# Mutating a minibinder against a Flavobacterium mobilization protein

The target is a mobilization protein from an unclassified Flavobacterium, possibly just one domain of it.

Target sequence: MSKYDFESTNAMLDSLKKSFDSFLKEDVAVNSFDKITETDFGKEVARIFNQHSDNHNAINLDFQYKKIVHIANDIQHLKLANDATLPDWLEEELEAVFKKTKGLLTILKEELN

Starting binder: MTKEEFREKLREVVEERVEERIEEEGGDLLKIKRLLEDDTMDEYWIKYAKDEEGKIVITSDEAFEIFEEVADEILKNL

Here is the predicted structure of the unmutated complex.
């Protein structure tokens, strides 16, 4: 019996991506940053990592989530500095991190179930 | 390794890499910070955050917090 529901975890990741997309479009005065950094997905990533801290893929999943949070921090800083234009390289990095994260969930589903 | 020992090792690595990254990317400090994070956190955190038995003794939260402090300090003083 699996201790993890990876379909639910993938849905949490999809929800985070949608929240992040909304955050990207928001004016500087409206801020959903806390919704990105205090997420159900982040809690589940932490739980998986705490239970499998010697598993390379669980470690990497935690790192990718931390990178998502740090990218959100960087974007918030740009918004507060009235720089409304996000660099293309930052958007490319964000897409790569979400893709990598989804791949790690697929791998962990096979390893932990 | 202690948290302070990890911080000083991380500082060493970031200081070694920052000049190369400035040369490559110019004055885009945000991009340089992101690249320095990639240079250090995947490779060096895993390598140095463990004891002799392979147990993690510095959490990922601690490691990223230390990176933010070190990188911000170094980039501010350029």
């Amino acid at each position: 019996m699996s201790k993890y529901d990876f379909e639910s975890t993938n849905a949490m990741l999809d929800s985070l991506k949608k929240s992040f997309d909304s955050f990207l479009k928001e004016d500087v005065a409206v801020n959903s940053f806390d919704k990105i950094t205090e997420t159900d997905f982040g809690k589940e990533v932490a739980r998986i990592f705490n239970q499998h801290s010697d598993n390379h893929n669980a470690i990497n999943l935690d790192f990718q989530y931390k990178k998502i949070v740090h990218i959100a921090n960087d974007i918030q800083h740009l918004k507060l500095a009235n720089d409304a234009t996000l660099p293309d390289w930052l958007e490319e990095e964000l897409e790569a991190v979400f893709k990598k994260t989804k791949g790690l969930l697929t791998i962990l589903k096979e390893e932990l179930n | 390794m202690t948290k302070e020992e990890f911080r000083e090792k991380l500082r060493e690595v970031v200081e070694e890499r920052v000049e190369e990254r400035i040369e490559e990317e110019g004055g885009d400090l945000l991009k340089i910070k992101r690249l320095l994070e990639d240079d250090t956190m995947d490779e060096y955190w895993i390598k140095y955050a463990k004891d002799e038995e392979g147990k993690i003794v510095i959490t990922s939260d601690e490691a990223f917090e230390i990176f933010e402090e070190v990188a911000d300090e170094i980039l501010k003083n350029l």

All structures and effects on binding described here are computed by a model, not measured.

## Leu30Tyr, Asp38Lys, Asp42Trp and Trp45Val

How do four mutations in binder helix 2 compare with the template, the best design so far?

Prediction: The mutant ranks far lower, and the model cannot place it reliably. The original residues touch target Trp89, Lys67, Phe63 and Ile59, respectively. Lys38 may repel target Lys67 where aspartate attracts it, but no single cause is established.

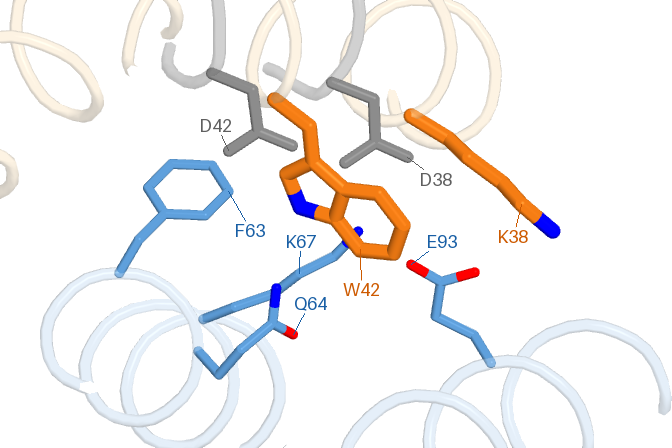
Binder Asp42Trp and Asp38Lys (old side chains gray, new orange) with target Phe63, Gln64, Lys67 and Glu93 (blue). Here and below, any dashes link polar atoms that lie close in one sampled model; only those that persist from model to model count as bonds in the text.

## Leu29Phe and Trp45Tyr

What do these aromatic substitutions in helix 2 do?

Prediction: The mutant comes out ahead and becomes the template. Binder Trp45 rests against target Ile59, whereas Tyr45 meets target Phe63, plausibly a favorable pairing of rings. Position 29 makes no lasting contact, though it could contribute indirectly.

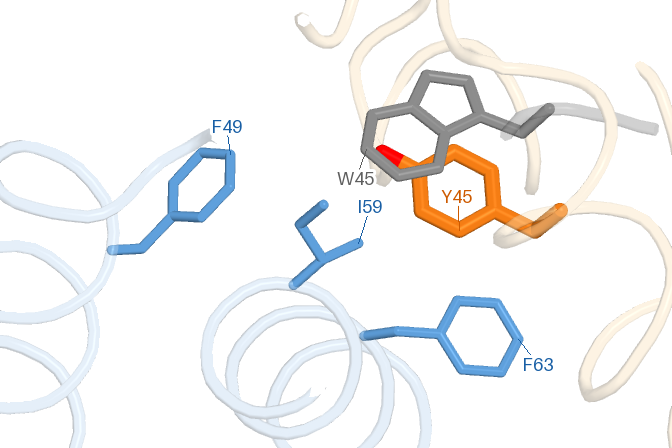
Trp45Tyr with target Phe49, Ile59 and Phe63.

## Leu30Lys and Lys55Gly

What follows from changing helix 2 and a loop together?

Prediction: The predicted effect is strongly negative. Binder Leu30 lies against target Asp74, Leu78 and Trp89, while Lys30 only grazes Trp89, suggesting lost nonpolar packing. Loop position 55 stays off the interface.

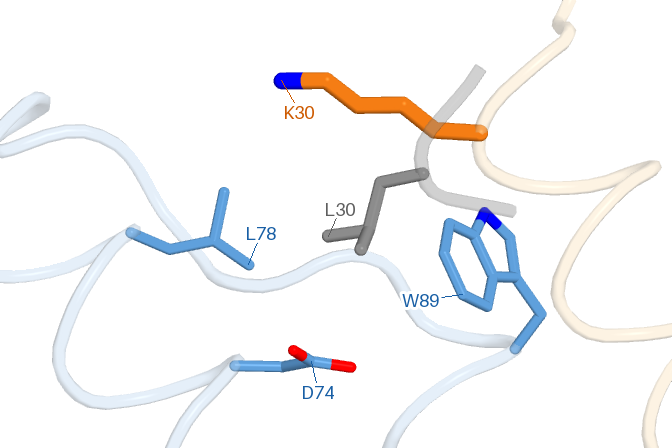
Leu30Lys with target Asp74, Leu78 and Trp89.

## Arg17Lys, Phe29Leu, Tyr45Trp and Lys76Ala

How do two reversions fare alongside mutations in helices 1 and 3?

Prediction: This mutant ranks lower. Only position 45 steadily touches the target, and tryptophan there trades target Phe63 for Ile59 again. Binder Arg34 and Asp42 also lose salt bridges. This supports Tyr45 without isolating it.

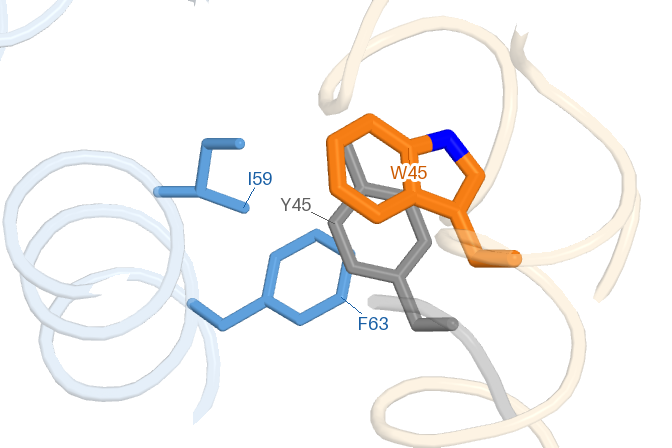
Tyr45Trp with target Ile59 and Phe63.

## Arg34Tyr, Ile46Leu, Glu62Asp and Phe64Leu

What happens when helices 2 and 3 change together?

Prediction: The mutant ranks higher, and all four mutations carry forward. Binder Arg34 forms salt bridges with target Asp74 and Glu93 but sits near the positive Lys67. Tyr34 removes that likely repulsion, hydrogen-bonds to Asp74 and adds target Leu90 to its packing against Ile71 and Trp89. Binder Leu46 adds target Ile59, Leu64 retains target Phe63 and Lys66, and Asp62 has no steady partner. The credit cannot be divided.

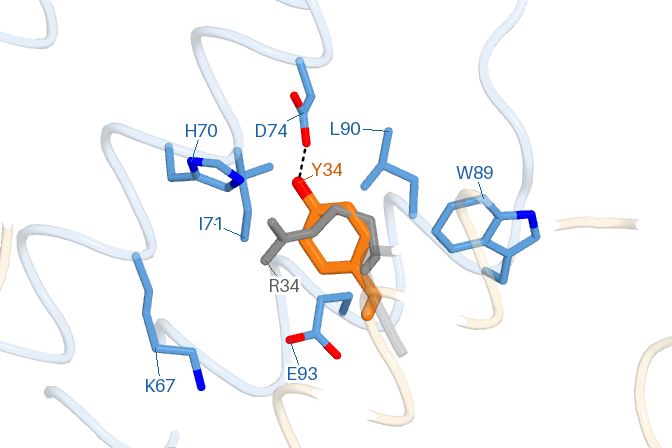
Arg34Tyr with target Lys67, Ile71, Asp74, Trp89, Leu90 and Glu93.

## Ile58Val and Ser60Gly

How do smaller residues fare in helix 3 and the preceding loop?

Prediction: They come out behind. Glycine lacks the hydroxyl with which binder Ser60 hydrogen-bonds to target Asp62 and Lys66, and binder Asp61 loses its salt bridge to that lysine. Position 58 makes no steady contact, so Gly60 is the likelier cause.

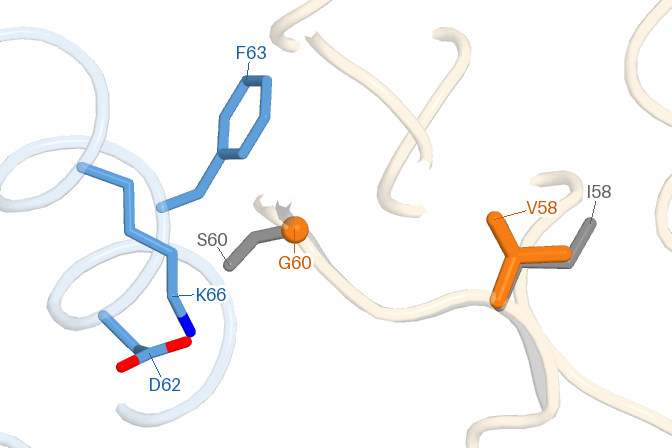
Ser60Gly and Ile58Val with target Asp62, Phe63 and Lys66.

## Asp28Ser, Glu37Lys, Ser60His and Leu64Phe

What do these mutations across a loop and two helices yield?

Prediction: The mutant ranks much lower. His60 keeps the bond to target Asp62 and reaches Phe49 and Ile59, Phe64 adds target His70, and Lys37 meets target Phe63. Ser28, like aspartate, grazes target Trp89. However, binder Tyr45 loses Phe63 and Asp42 loses target Lys67, so the bulkier residues may displace better contacts.

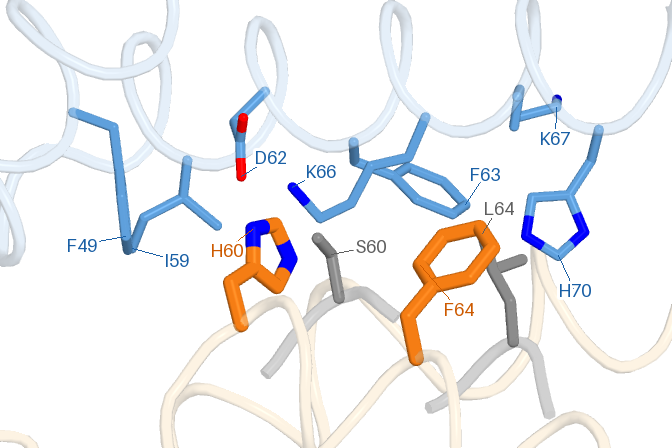
Ser60His and Leu64Phe with target Phe49, Ile59, Asp62, Phe63, Lys66 and His70.

## Glu37Arg, Ile56Pro, Asp61Asn and Leu64Thr

How does this set, including a loop proline, compare?

Prediction: Its predicted effect is negative. Binder position 56 leaves the nonpolar target Phe49 and Ile59 for Asp54. Asn61 reduces a salt bridge with target Lys66 to a hydrogen bond, and Thr64 scarcely reaches target Phe63 and Lys66. These losses may outweigh removing Glu37 from near the negative target Glu93.

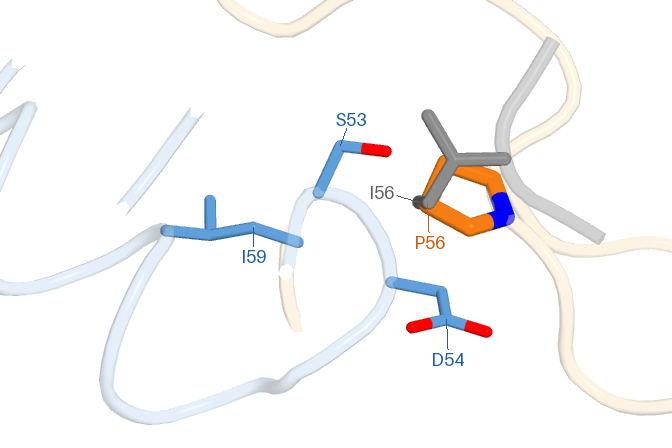
Ile56Pro with target Ser53, Asp54 and Ile59, the old binder overlaid on the new pose.

## Met41Ile and Tyr45Gly

What do mutations one turn apart in helix 2 do?

Prediction: The mutant falls far behind. Ile41 touches target Phe63 as methionine does, but Gly45 gives up tyrosine's packing against target Ile59 and Phe63. Glycine probably both uncovers this nonpolar patch and loosens the helix.

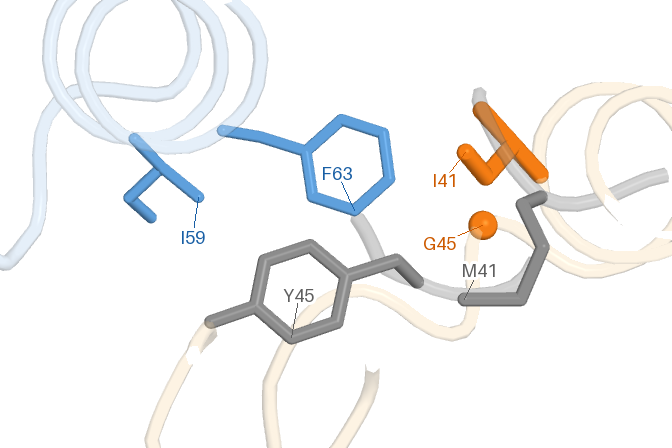
Met41Ile and Tyr45Gly with target Ile59 and Phe63.

## Asp38Glu and Leu64Lys

How does a longer acid in helix 2 fare with a lysine in helix 3?

Prediction: The pair ranks far lower. Glu38 loses aspartate's salt bridge to target Lys67 yet stays near the like-charged Glu93. Lys64 abandons target Phe63 and Lys66 to hydrogen-bond with His70. Even with charge preserved, side-chain length may matter at position 38.

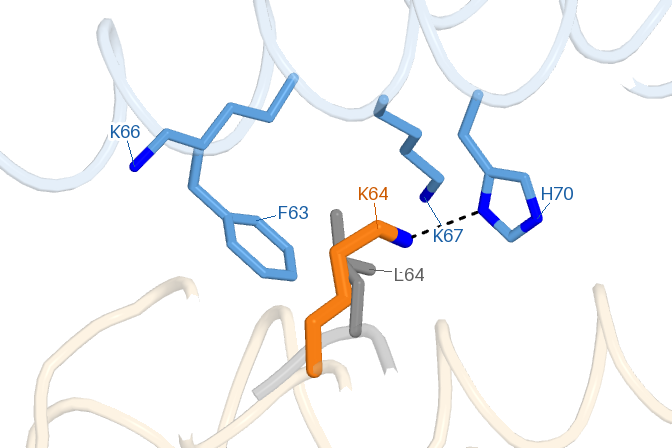
Leu64Lys with target Phe63, Lys66, Lys67 and His70.

## Tyr34His and Leu46Lys

What comes of these polar replacements in helix 2?

Prediction: The predicted effect is negative. His34 hydrogen-bonds to target Asp74 and Glu93 but loses Ile71 and Leu90. Lys46 bonds to target Asn60, giving up packing against His56 and Ile59. The new hydrogen bonds apparently do not repay the lost nonpolar contact.

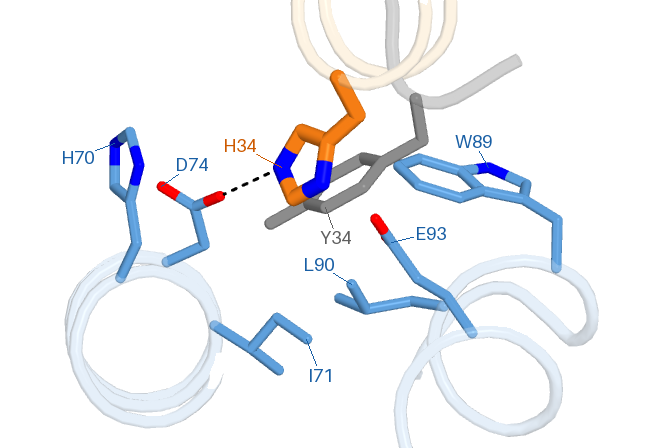
Tyr34His with target Ile71, Asp74, Trp89, Leu90 and Glu93.

## Thr2Asn and Tyr44Phe

What happens when the binder's N-terminus and helix 2 change?

Prediction: The mutant ranks higher and is the new template. Neither position steadily touches the target, before or after. Binder Leu64 gains contact with target His70, but the contacts offer no clear explanation.

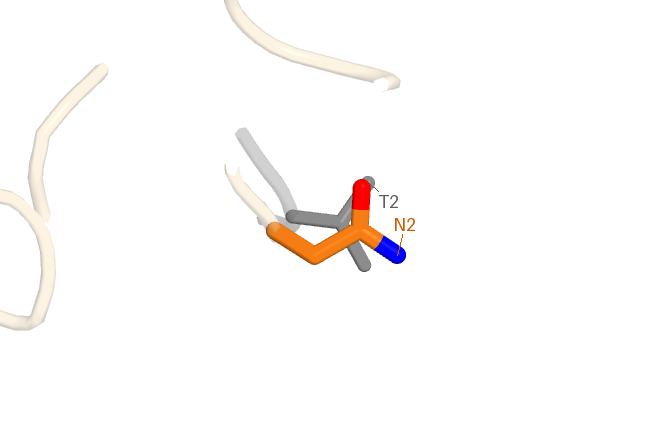
Thr2Asn, with no target residue close enough to draw.

## Leu30Lys, Leu36Ile, Asp38Ala and Leu64Trp

How do three helix 2 mutations fare with a tryptophan in helix 3?

Prediction: They come out behind. Lys30 only brushes target Trp89, and Ala38 cannot pair with target Lys67; both losses plausibly contribute. Trp64 touches the same residues as leucine despite its bulk, and position 36 stays off the interface.

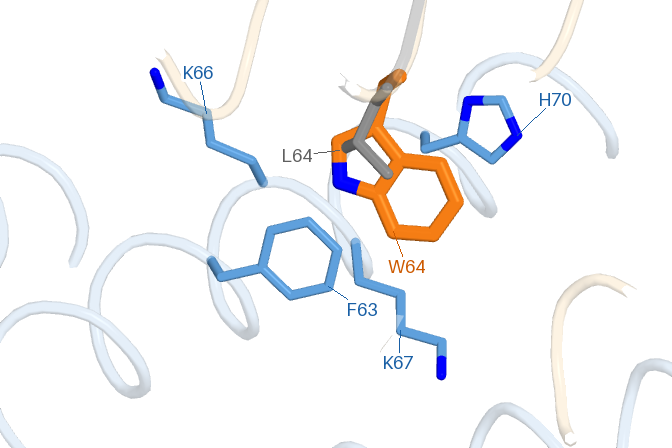
Leu64Trp with target Phe63, Lys66, Lys67 and His70.

## Tyr34Leu, Met41Ile, Ile56Tyr and Ser60Asn

What results from this set, spanning helix 2 to helix 3?

Prediction: The mutant ranks much lower, and the binder shifts position. Leu34 cannot hydrogen-bond to target Asp74 and loses Trp89 and Leu90. Tyr56 swaps target Phe49 for His56, while Ile41 and Asn60 keep target Phe63 and Asp62, respectively. The shift makes individual causes hard to separate.

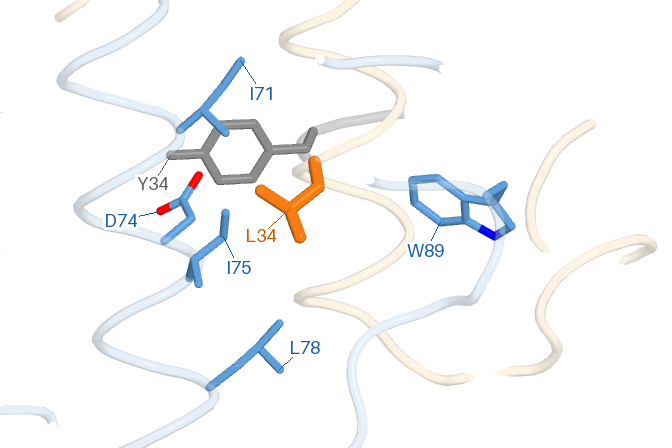
Tyr34Leu with target Ile71, Asp74, Ile75, Leu78 and Trp89, the old binder overlaid on the new pose.

## Asp38Gln and Asp61Ser

What does neutralizing an acid in each of helices 2 and 3 do?

Prediction: The predicted effect is negative. Binder Asp38 and Asp61 form salt bridges with target Lys67 and Lys66, respectively, and both disappear. Easing the repulsion between position 38 and target Glu93 seems insufficient compensation.

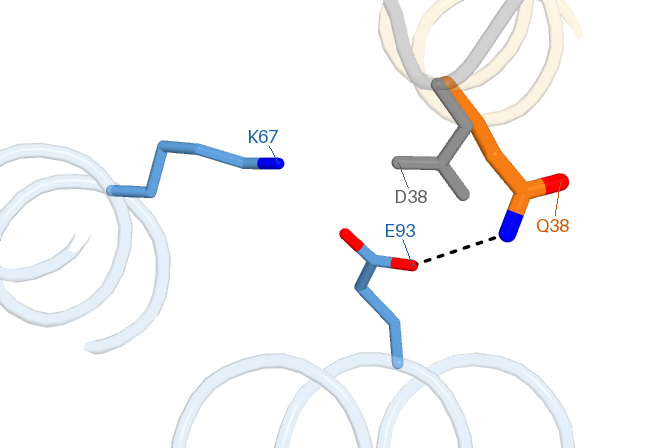
Asp38Gln with target Lys67 and Glu93.

## Asp28Pro, Lys50Glu, Ser60Asp and Leu64His

How do two loop mutations combine with two in helix 3?

Prediction: The mutant falls far behind, with no trustworthy bound structure. Binder Asp28 and Lys50 touch the target only lightly. Asp60 might repel serine's partner, target Asp62, and His64 might suit target Phe63 less than leucine does, but both ideas are conjecture.

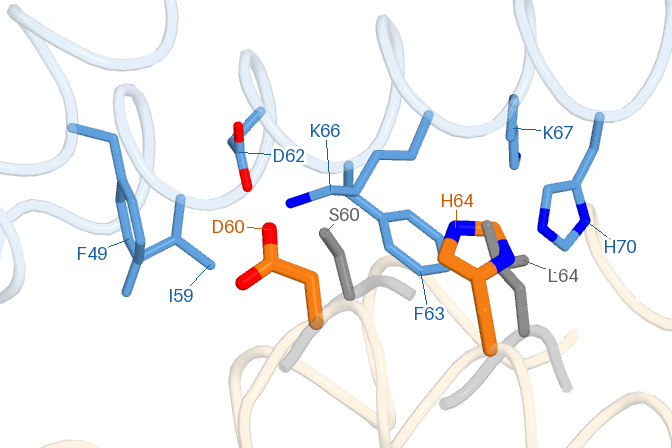
Leu64His and Ser60Asp with target Asp62, Phe63, Lys66, Lys67 and His70.

## Ile74Val and Leu78His

What do mutations near the binder's C-terminus do?

Prediction: The mutant ranks about level, and the template stays. Neither position makes a lasting target contact in either form, consistent with a neutral effect.

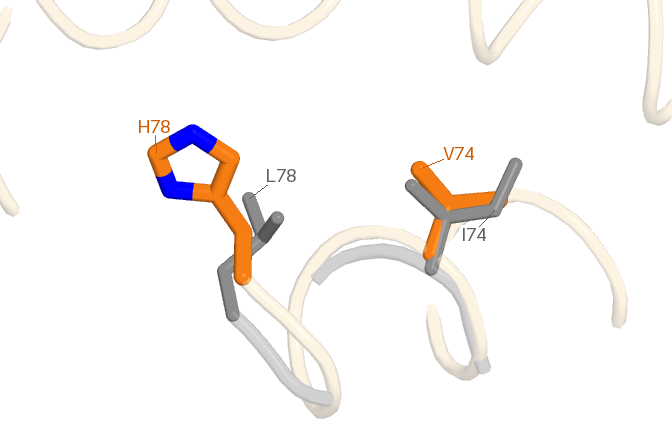
Ile74Val and Leu78His, with no target residue close enough to draw.

## Asp61Tyr and Leu64Phe

How do two aromatic rings fare in helix 3?

Prediction: The predicted effect is strongly negative. Tyr61 loses both aspartate's salt bridge and its packing with target Lys66. Phe64 keeps leucine's partners, which points toward position 61, although the larger ring may also fit less well.

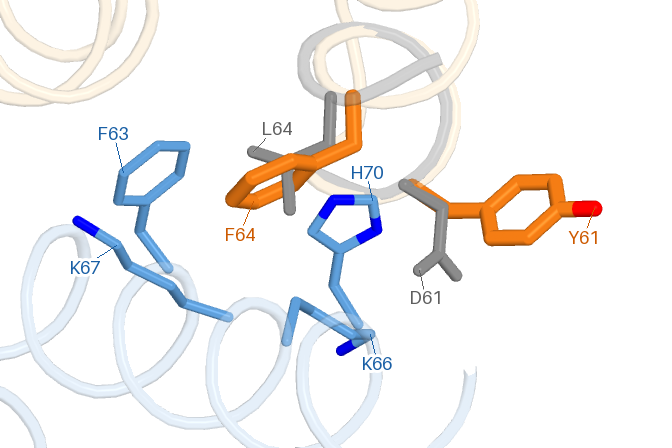
Leu64Phe and Asp61Tyr with target Phe63, Lys66, Lys67 and His70.

## Asp42Asn and Leu64Gln

What happens with an amide in each of helices 2 and 3?

Prediction: The mutant ranks lower. Binder Asp42 hydrogen-bonds to target Gln64 and pairs with Lys67 and Lys100; neutral Asn42 instead rests against target Asn60. Binder Gln64 retains only target Lys66, losing Phe63, Lys67 and His70. Either loss could explain the drop.

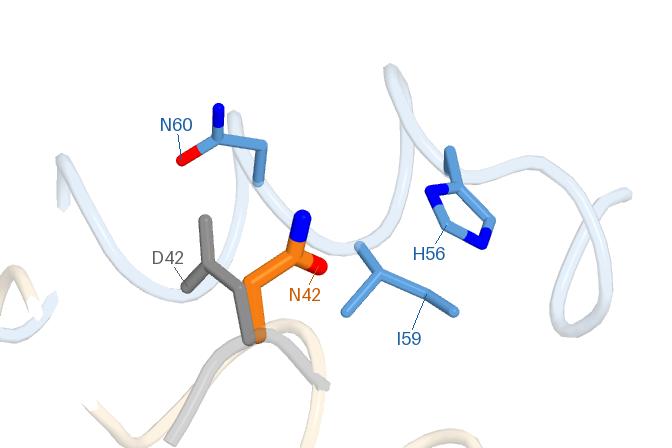
Asp42Asn with target His56, Ile59 and Asn60, the old binder overlaid on the new pose.

## What the target wants from a binder

The best design carries Thr2Asn, Leu29Phe, Arg34Tyr, Tyr44Phe, Trp45Tyr, Ile46Leu, Glu62Asp and Phe64Leu. It ranks far above the start, with a confidently predicted interface.

Final binder: MNKEEFREKLREVVEERVEERIEEEGGDFLKIKYLLEDDTMDEFYLKYAKDEEGKIVITSDDALEIFEEVADEILKNL

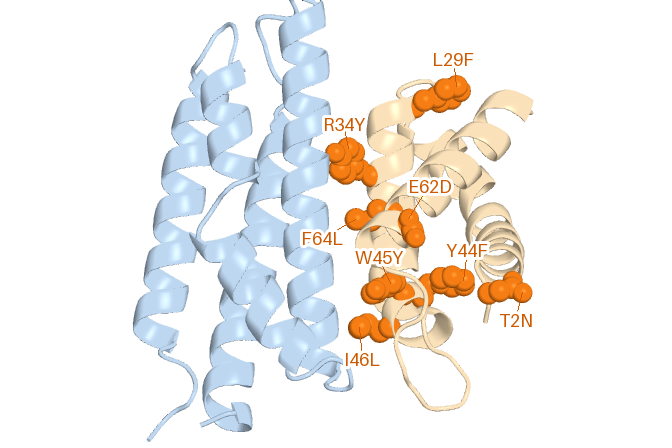
The final complex, with the target pale blue, the binder pale orange and side chains that differ from the start as orange spheres.

Since mutations always come in groups, preferences at single positions are inferences. The predictions favor covering two largely nonpolar patches. Around target Trp89, binder Leu30 and Tyr34 provide packing, and the tyrosine hydroxyl bonds to target Asp74. Along target Phe49, Ile59 and Phe63, the binder supplies Met41, Tyr45, Leu46, Ile56 and Leu64.

They also favor aspartates at binder positions 38, 42 and 61, facing target Lys66, Lys67 and Lys100, and a small hydrogen-bonding serine at 60, facing target Asp62.

Changes to avoid, on this evidence, are replacing those aspartates, putting charged or polar residues in place of the interface leucines, introducing glycine at 45 or 60, and adding bulk at 60 or 64. Extra contacts alone do not ensure stronger predicted binding.